Client: A tryptophan sits among the helices of the site on my target, a bacterial DUF4143 domain-containing protein.

The target is: FVGGMPKAVSEFREGGNDYALARAVQNDLLNQYDKDFSQYPKKDEIERIRLAFDSIPAHLGRENHRFVFGRIAKGARSRDYEIAIQWIVDSGLATRIYRVDKLSSPLKFYRDLAAFKLFLPDVGLLGAAMGVRPDEVLLSNKGFEEFKGALTEQYVCQQLVAAGNAPFYWSADKGGKAEVGFVVAKEGKVVPLEVKAEENLRAKSLRVIYEKTGLHGVRTSMSDYREQDWMTNVLLWAIGAYFATSE

My starting minibinder is: MKNVKRLKKAIKTFKENNGTMSDLYILLFALLLSLDEASEEEKEEMIKEFLEVYEEYERRINQ

The predicted pose of the binder on its target:
């Protein structure tokens, strides 16, 4: 279920897409929380929740999507917003993706709890929240690779989660610039996942990871399925099915 | 024009199901990714079709 209109998007791309069903479930949960939103947190905590939630699109619109508390409000610190972010994540209003510093099982063991990204529930909401006018995007070829990149990464995150995964991301230790957008456990293996729609800055990371670790990576793009020794390319629209948990 | 026909069908479904602004941005996302594979003739028509529905919707919600 992609957005509130799975038929519309599925018919445009041909074929059904179970991804849209996950969004419908998330919308039902959001409706429940909207009714109860002011019943639980104090007024000050409601304000912190709203400010943190409203900051998510700005984080995703930047090249480095790591969540930075200073973007929530002037002087904001992690200790001031930890509860608000946890509430947002627990309520299903956002997905939190932690950085891992090592590509080893179990991934949870290698979490860097100080570094994470927040993704919205669906790509349509992010698109609308970023406020970019469609005519500016469609009639200009300037600056819209960043917009497309942000939406594509959001889409991949939501598809992975909807398929039953708990993704992480990886980045090099201090001084390094290498990053892999997602890291997923699949069939007992650690799988680094590169999202092609972003700039080519990450294109080489899967090769380097393979040469250092032997891990077979996945790249998702608008190109057809292809297997190589060091990576597999999976069509963007099939990424959820590719990582679907087995049964 | 295969891509144009697919887009027109998606737009029809959007209208029939009382789609939201979020749904229009989902269609925009899919359109942006499809433009890389469309012919230049298809690109022009696809952009025209989408902008017409977006502007119609925007006018409707601003009244």
């Amino acid at each position: 279920f992609v957005g509130g209109m799975p038929k519309a998007v599925s018919e445009f791309r041909e074929g059904g897409n179970d991804y849209a069903l996950a969004r419908a479930v998330q919308n039902d949960l959001l409706n429940q929380y909207d009714k109860d939103f002011s019943q639980y947190p104090k007024k000050d905590e409601i304000e912190r929740i709203r400010l943190a939630f409203d900051s998510i699109p700005a984080h995703l619109g930047r090249e480095n999507h790591r969540f930075v508390f200073g973007r929530i409000a002037k002087g904001a610190r992690s200790r001031d917003y930890e509860i608000a972010i946890q509430w947002i994540v627990d309520s299903g209003l956002a997905t939190r993706i932690y950085r891992v510093d090592k590509l080893s099982s179990p991934l949870k063991f290698y979490r860097d709890l100080a570094a994470f990204k927040l993704f919205l529930p669906d790509v349509g909401l992010l698109g609308a929240a970023m406020g970019v006018r469609p005519d500016e995007v469609l009639l200009s070829n300037k600056g819209f690779e960043e917009f497309k990149g942000a939406l594509t990464e959001q889409y991949v995150c939501q598809q992975l989660v909807a398929a039953g995964n708990a993704p992480f991301y990886w980045s090099a230790d201090k001084g390094g610039k290498a990053e892999v957008g997602f890291v997923v456990a699949k069939e007992g293996k650690v799988v680094p996942l590169e999202v092609k729609a972003e700039e080519n800055l990450r294109a080489k990371s899967l090769r380097v990871i393979y040469e250092k670790t032997g891990l077979h990576g996945v790249r998702t793009s608008m190109s057809d399925y292809r297997e190589q020794d060091w990576m597999t390319n999976v069509l963007l629209w099939a990424i959820g099915a590719y990582f679907a948990t087995s049964e | 024009m295969k891509n144009v026909k697919r887009l027109k069908k998606a737009i029809k479904t959007f209208k029939e199901n009382n789609g939201t602004m979020s749904d229009l941005y989902i269609l925009l996302f899919a359109l942006l990714l499809s433009l890389d594979e469309a012919s230049e003739e298809e690109k022009e028509e696809m952009i025209k079709e989408f902008l017409e529905v977006y502007e119609e919707y925007e006018r409707r919600i601003n009244q």

Consultant: That is the target's Trp237, which meets Phe29 and Leu33 on the binder's second helix. The structures and binding effects here, however plausible, are computed, not measured. Each design is compared with the template, the best so far.

Client: What is your verdict on T13A/I26T in the binder: help, hindrance or neither?

Consultant: A predicted help, so this becomes the template. Ile26 lies against the target's Val9 and Gly124, whereas Thr26, in a shifted pose, meets Val123 and hydrogen-bonds to the Gly124 backbone. Position 13 loses only glancing contacts. The new hydroxyl may be responsible, but neither substitution is isolated.

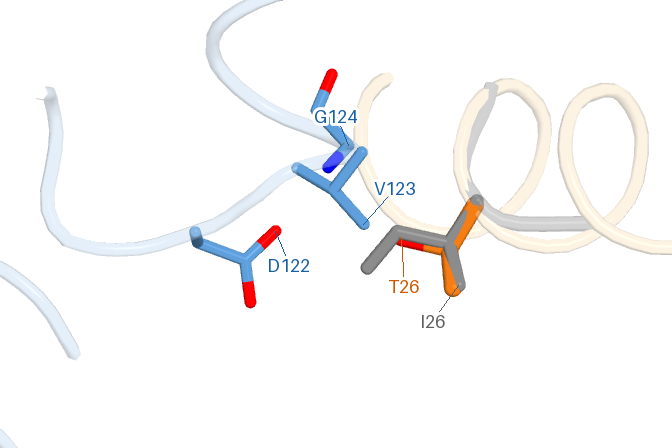
I26T near target Asp122, Val123 and Gly124, with the old side chain gray, the new orange and target residues blue. Dashes in these pictures mark polar contacts in a single prediction; the description keeps to bonds found in a majority of the models.

Client: Characterise the binding outcome of T20S.

Consultant: Impaired predicted binding. The binder's loop residue Thr20 touches and hydrogen-bonds to target Asp18, while serine, lacking the methyl group, holds no steady contact. New contacts at the binder's N-terminus apparently do not compensate.

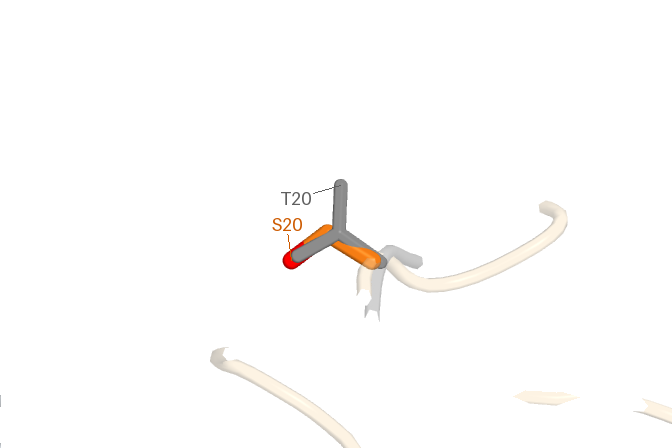
T20S, with no target residue close enough to be drawn.

Client: Which way does F14Y/S22A/D23G shift affinity?

Consultant: Neither; predicted affinity is about the same, and the template stays. Ala22 gives up serine's hydrogen bonds to target Asp18 but rests on Gly124 and Leu125, perhaps an even trade. The binder's Tyr14 and Gly23 only graze the target.

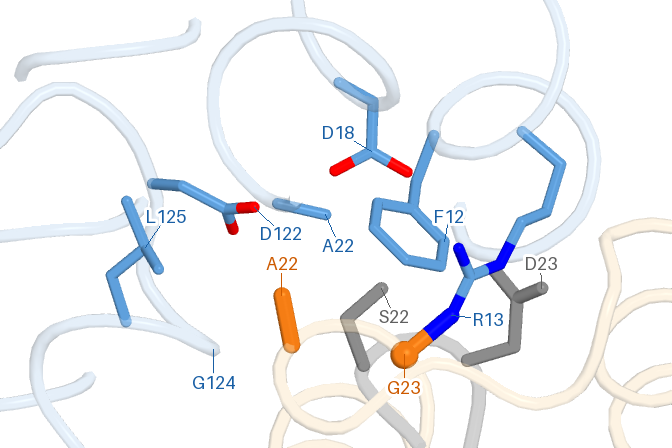
S22A and D23G near target Phe12, Arg13, Asp18, Gly124 and Leu125.

Client: Does M21F/D23N/Y25F make the binder weaker?

Consultant: Yes, it is predicted weaker. Phe25 still packs, but loses tyrosine's hydrogen bond to the target's Val132 backbone. Phe21 trades a bond to target Asp18 for contact with Ala128, and position 23 stays unengaged. Either lost bond could contribute.

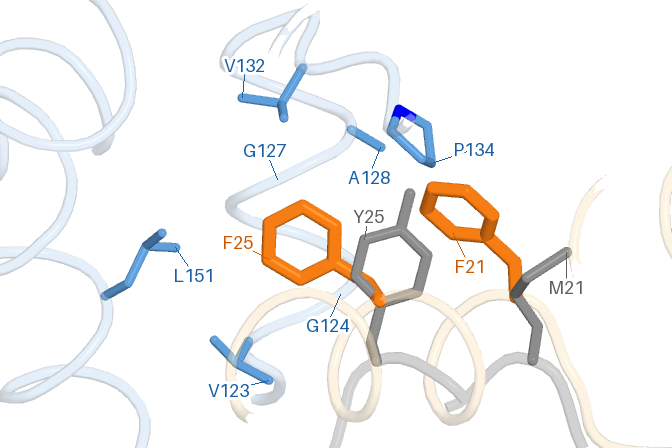
Y25F and M21F near target Gly124, Gly127, Ala128, Val132 and Pro134.

Client: Is S22T/Y25N/A30R a help or a hindrance?

Consultant: A predicted hindrance. The binder's Tyr25 spans target Gly124, Gly127, Ala128 and Pro134, but the small Asn25 reaches only Gly124. Losing that ring may outweigh the backbone hydrogen bonds that Thr22 and Arg30 make to target Tyr19 and Glu11.

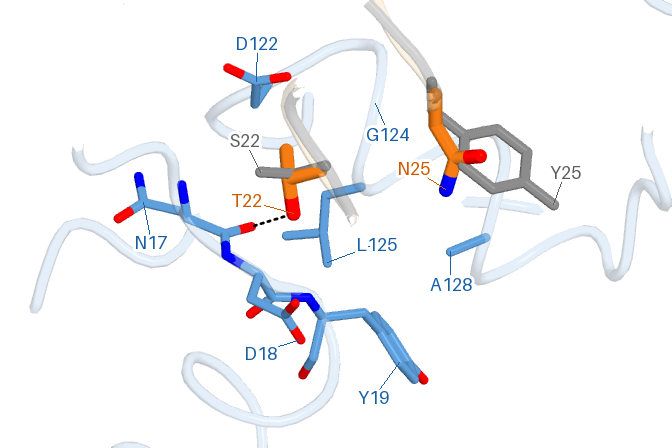
S22T and Y25N near target Tyr19, Asp122, Gly124, Leu125 and Ala128.

Client: How would you characterise F29N/L33V/L51G?

Consultant: Severely impaired predicted binding, with no reliable pose. In the template, Phe29 nestles among target Val123, Leu151, Thr152, Tyr155 and Trp237; Leu33 meets Met222 and Trp237; and Leu51 covers Pro134 and Leu138. Shrinking all three probably removes too much nonpolar surface.

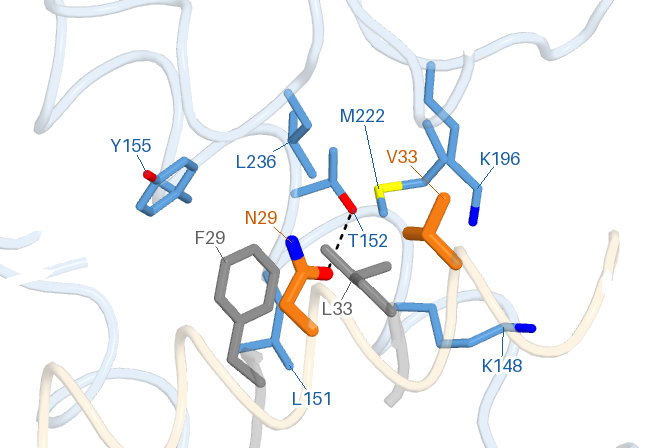
F29N and L33V near target Leu151, Thr152, Tyr155 and Met222.

Client: In which direction does L33E move affinity?

Consultant: Upward; predicted affinity rises, and this is the new template. Glu33 keeps leucine's contacts with target Met222 and Trp237, adds Leu236, hydrogen-bonds to Thr152 and forms a salt bridge with Lys196. Its carbon stem seems to preserve packing while its carboxylate finds polar partners.

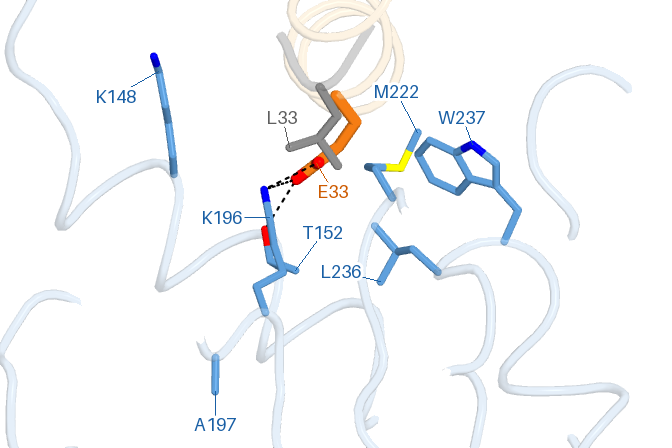
L33E near target Thr152, Lys196, Met222, Leu236 and Trp237.

Client: Does L51Y weaken the binder?

Consultant: Yes, the prediction is weaker binding. Tyr51 gains a hydrogen bond to the target's Asp135 backbone but loses leucine's contacts with Pro134 and Leu139. The pose shifts and the binder's Ile47 leaves target Leu138, suggesting that the ring fits less well.

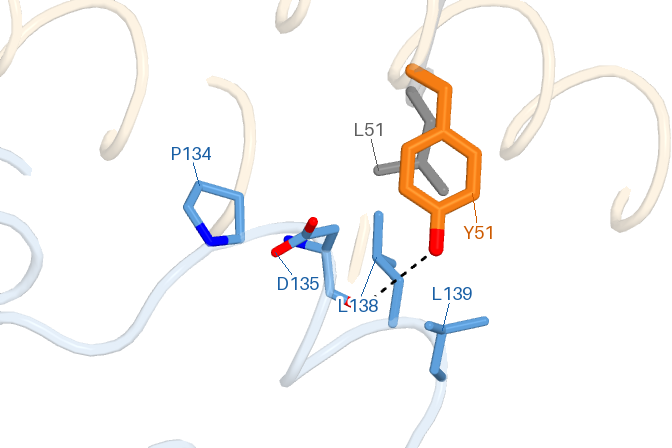
L51Y near target Pro134, Asp135, Leu138 and Leu139.

Client: Your verdict on L31W/L32Y/F50E?

Consultant: A major predicted hindrance, leaving no trustworthy pose. The template's Leu31 and Phe50 both cover target Leu138, while Leu32 meets Val137 and Lys148. Two bulkier rings and a charge plausibly disrupt this largely nonpolar patch.

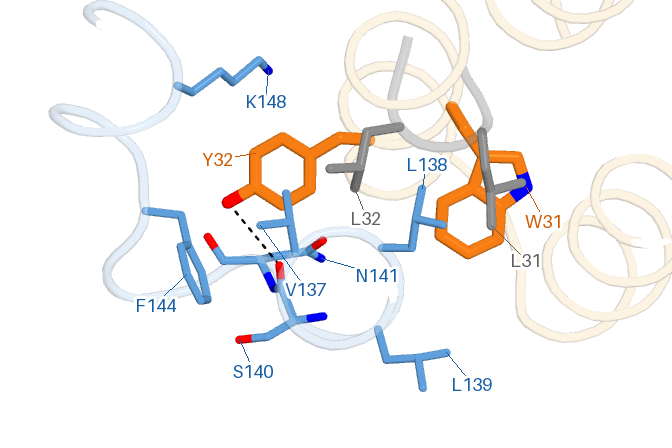
L32Y and L31W near target Val137, Leu138, Phe144 and Lys148.

Client: Characterise the outcome of L32F.

Consultant: Greatly impaired predicted binding. Phe32 keeps target Val137 but swaps Lys148 for Leu138. The pose moves, and the binder's Thr26 loses its backbone partner. Since this substitution stands alone, it suggests that an aromatic ring is too bulky here.

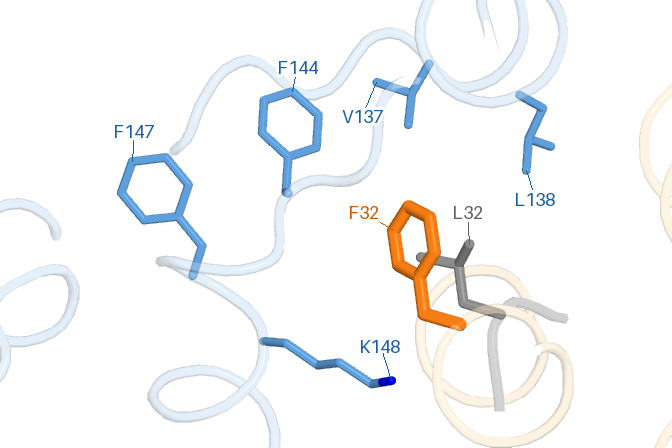
L32F near target Val137, Leu138, Phe147 and Lys148.

Client: Where does F14V/F50L take affinity?

Consultant: Sharply downward, as modelled. Phe50 bridges target Pro134 and Leu138, whereas Leu50 reaches only Leu138, and the pose shifts. Position 14 has no lasting target contact either way, though valine there could unsettle the binder's own helix.

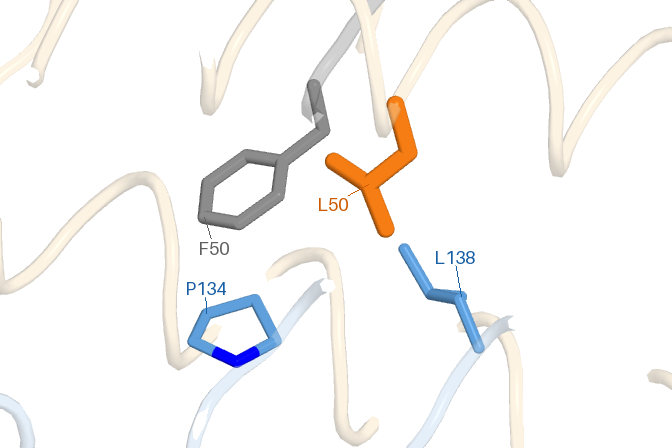
F50L near target Pro134 and Leu138.

Client: Is the binder weaker with D23H/L32Y/F50Y?

Consultant: Yes, far weaker in the prediction. Tyr32 leaves target Val137 for Phe144, Tyr50 loses Leu138, and His23 loses aspartate's contact with Met5. The binder's Glu33 also parts from target Thr152 and Lys196, pairing with Lys148 instead. This again fits a poor tolerance for rings at 32.

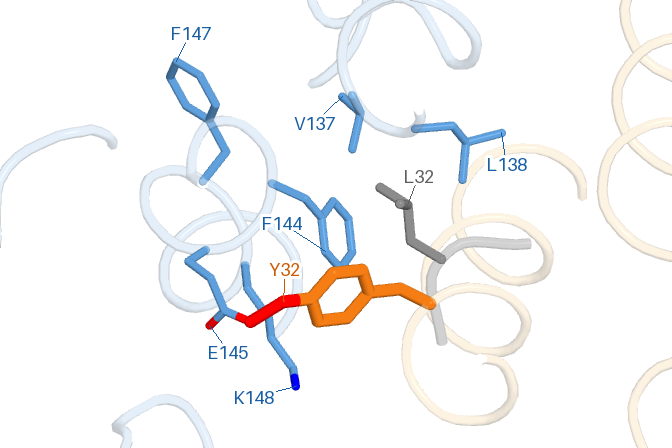
L32Y near target Val137, Leu138, Phe144 and Lys148.

Client: Does R6E/M21E/A30I help, hinder or neither?

Consultant: It is predicted to help, and becomes the template. Glu6 meets target Met5 and Pro6, where arginine had no steady contact, and Glu21 settles on Ala128, which methionine only brushed. Ile30 reaches target Met5, while alanine merely grazed Trp237. Broader packing in the shifted pose may explain the gain, but no single substitution can claim it.

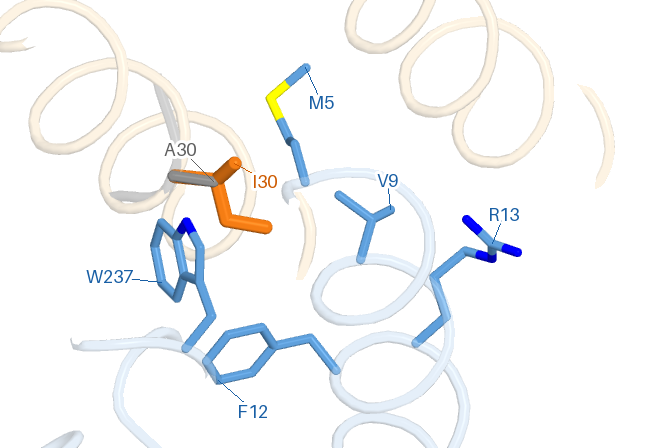
A30I near target Met5, Val9, Phe12 and Trp237.

Client: Characterise binding with L7I/L28K/L31I.

Consultant: Heavily impaired in the prediction, with no dependable pose. The template's Leu28 sits against target Pro134, Leu138 and Phe147, an unwelcoming place for lysine's charge. Leu31 also covers target Leu138, while Leu7 scarcely reaches the target. I suspect the lysine, though the isoleucines may contribute.

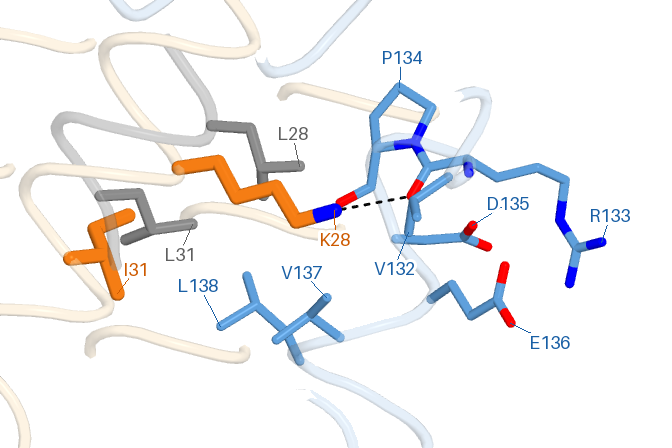
L28K and L31I near target Pro134, Val137 and Leu138.

Client: Predict the direction for A10V/F50K/Y54I.

Consultant: Steeply downward; predicted affinity drops and no convincing pose emerges. The template's Phe50 and Tyr54 both rest on target Pro134, and Ala10 on Val9. Proline packs well against aromatic faces, so removing both rings is a plausible cause.

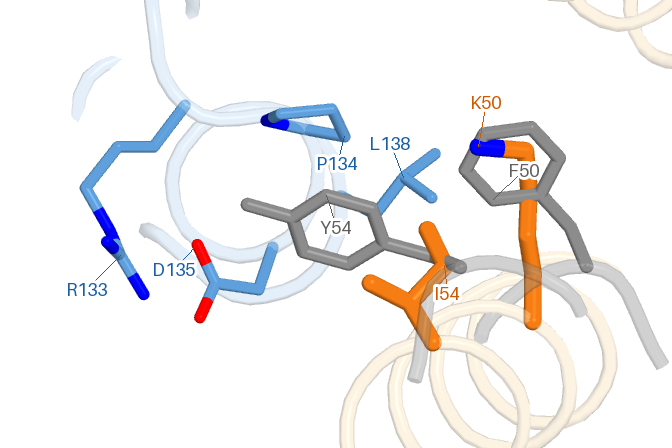
Y54I and F50K, laid onto the earlier design's pose, near target Arg133, Pro134, Asp135 and Leu138.

Client: Does N17R/S22V/S34L give a weaker binder?

Consultant: No, a stronger one is predicted, so these substitutions carry forward. Arg17 lies against target Phe12, where asparagine had no steady contact. Val22 trades serine's hydrogen bonds to target Asp122 and Leu125 for packing on Leu125, keeping Gly124. Position 34 remains peripheral. The added packing may be the benefit, though its source is not isolated.

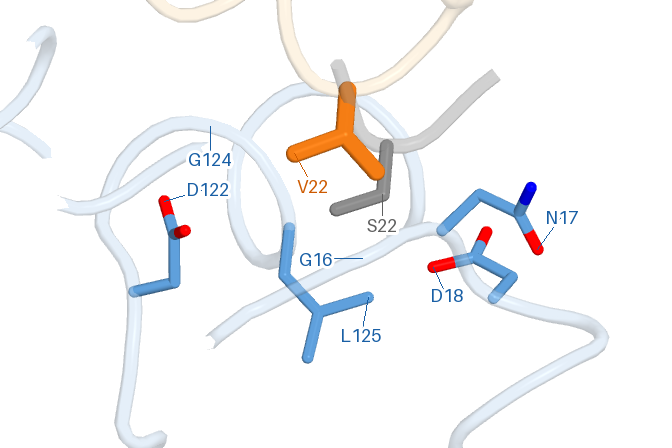
S22V near target Asp18, Asp122, Gly124 and Leu125.

Client: Which design is best overall?

Consultant: That last one, carrying R6E/T13A/N17R/M21E/S22V/I26T/A30I/L33E/S34L. It is predicted to bind far better than the start, with a confidently modelled interface.

Its sequence is: MKNVKELKKAIKAFKERNGTEVDLYTLLFILLELLDEASEEEKEEMIKEFLEVYEEYERRINQ

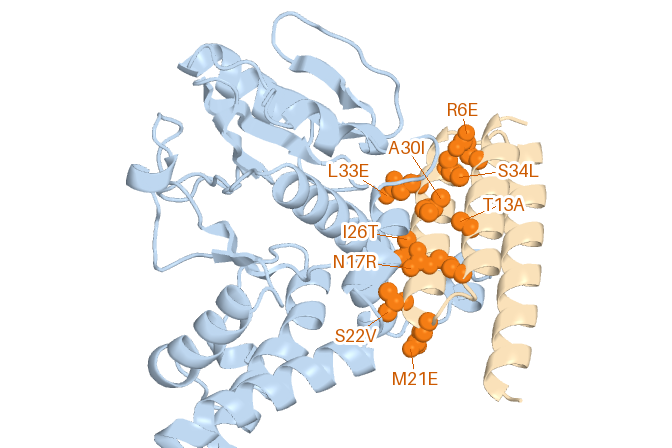
The final complex, with the target pale blue, the binder pale orange and side chains that differ from the start as orange spheres.

Client: What does this target want from a binder?

Consultant: The predictions favor a mostly nonpolar face on the second and third helices. On the second, keep Phe29 against target Leu151, Tyr155 and Trp237, and Tyr25 across Gly124 to Pro134, bonded to the Val132 backbone. Around the target's Pro134, Val137, Leu138 and Leu139, they favor leucines at binder positions 28, 31, 32 and 51, with Phe50 and Tyr54.

Polar groups suit particular spots: Thr20 in the binder's loop, and Glu33, which keeps its bond to target Thr152 in the final model, though not its salt bridge. The binder's Arg17, Val22, Thr26 and Ile30 extend the packing, but each arrives with other substitutions.

Single substitutions argue against phenylalanine at 32, tyrosine at 51 and serine at 20. Less certainly, from combined ones, avoid shrinking 25 or 29, replacing Phe50, or placing charge against the target's Pro134 and Leu138.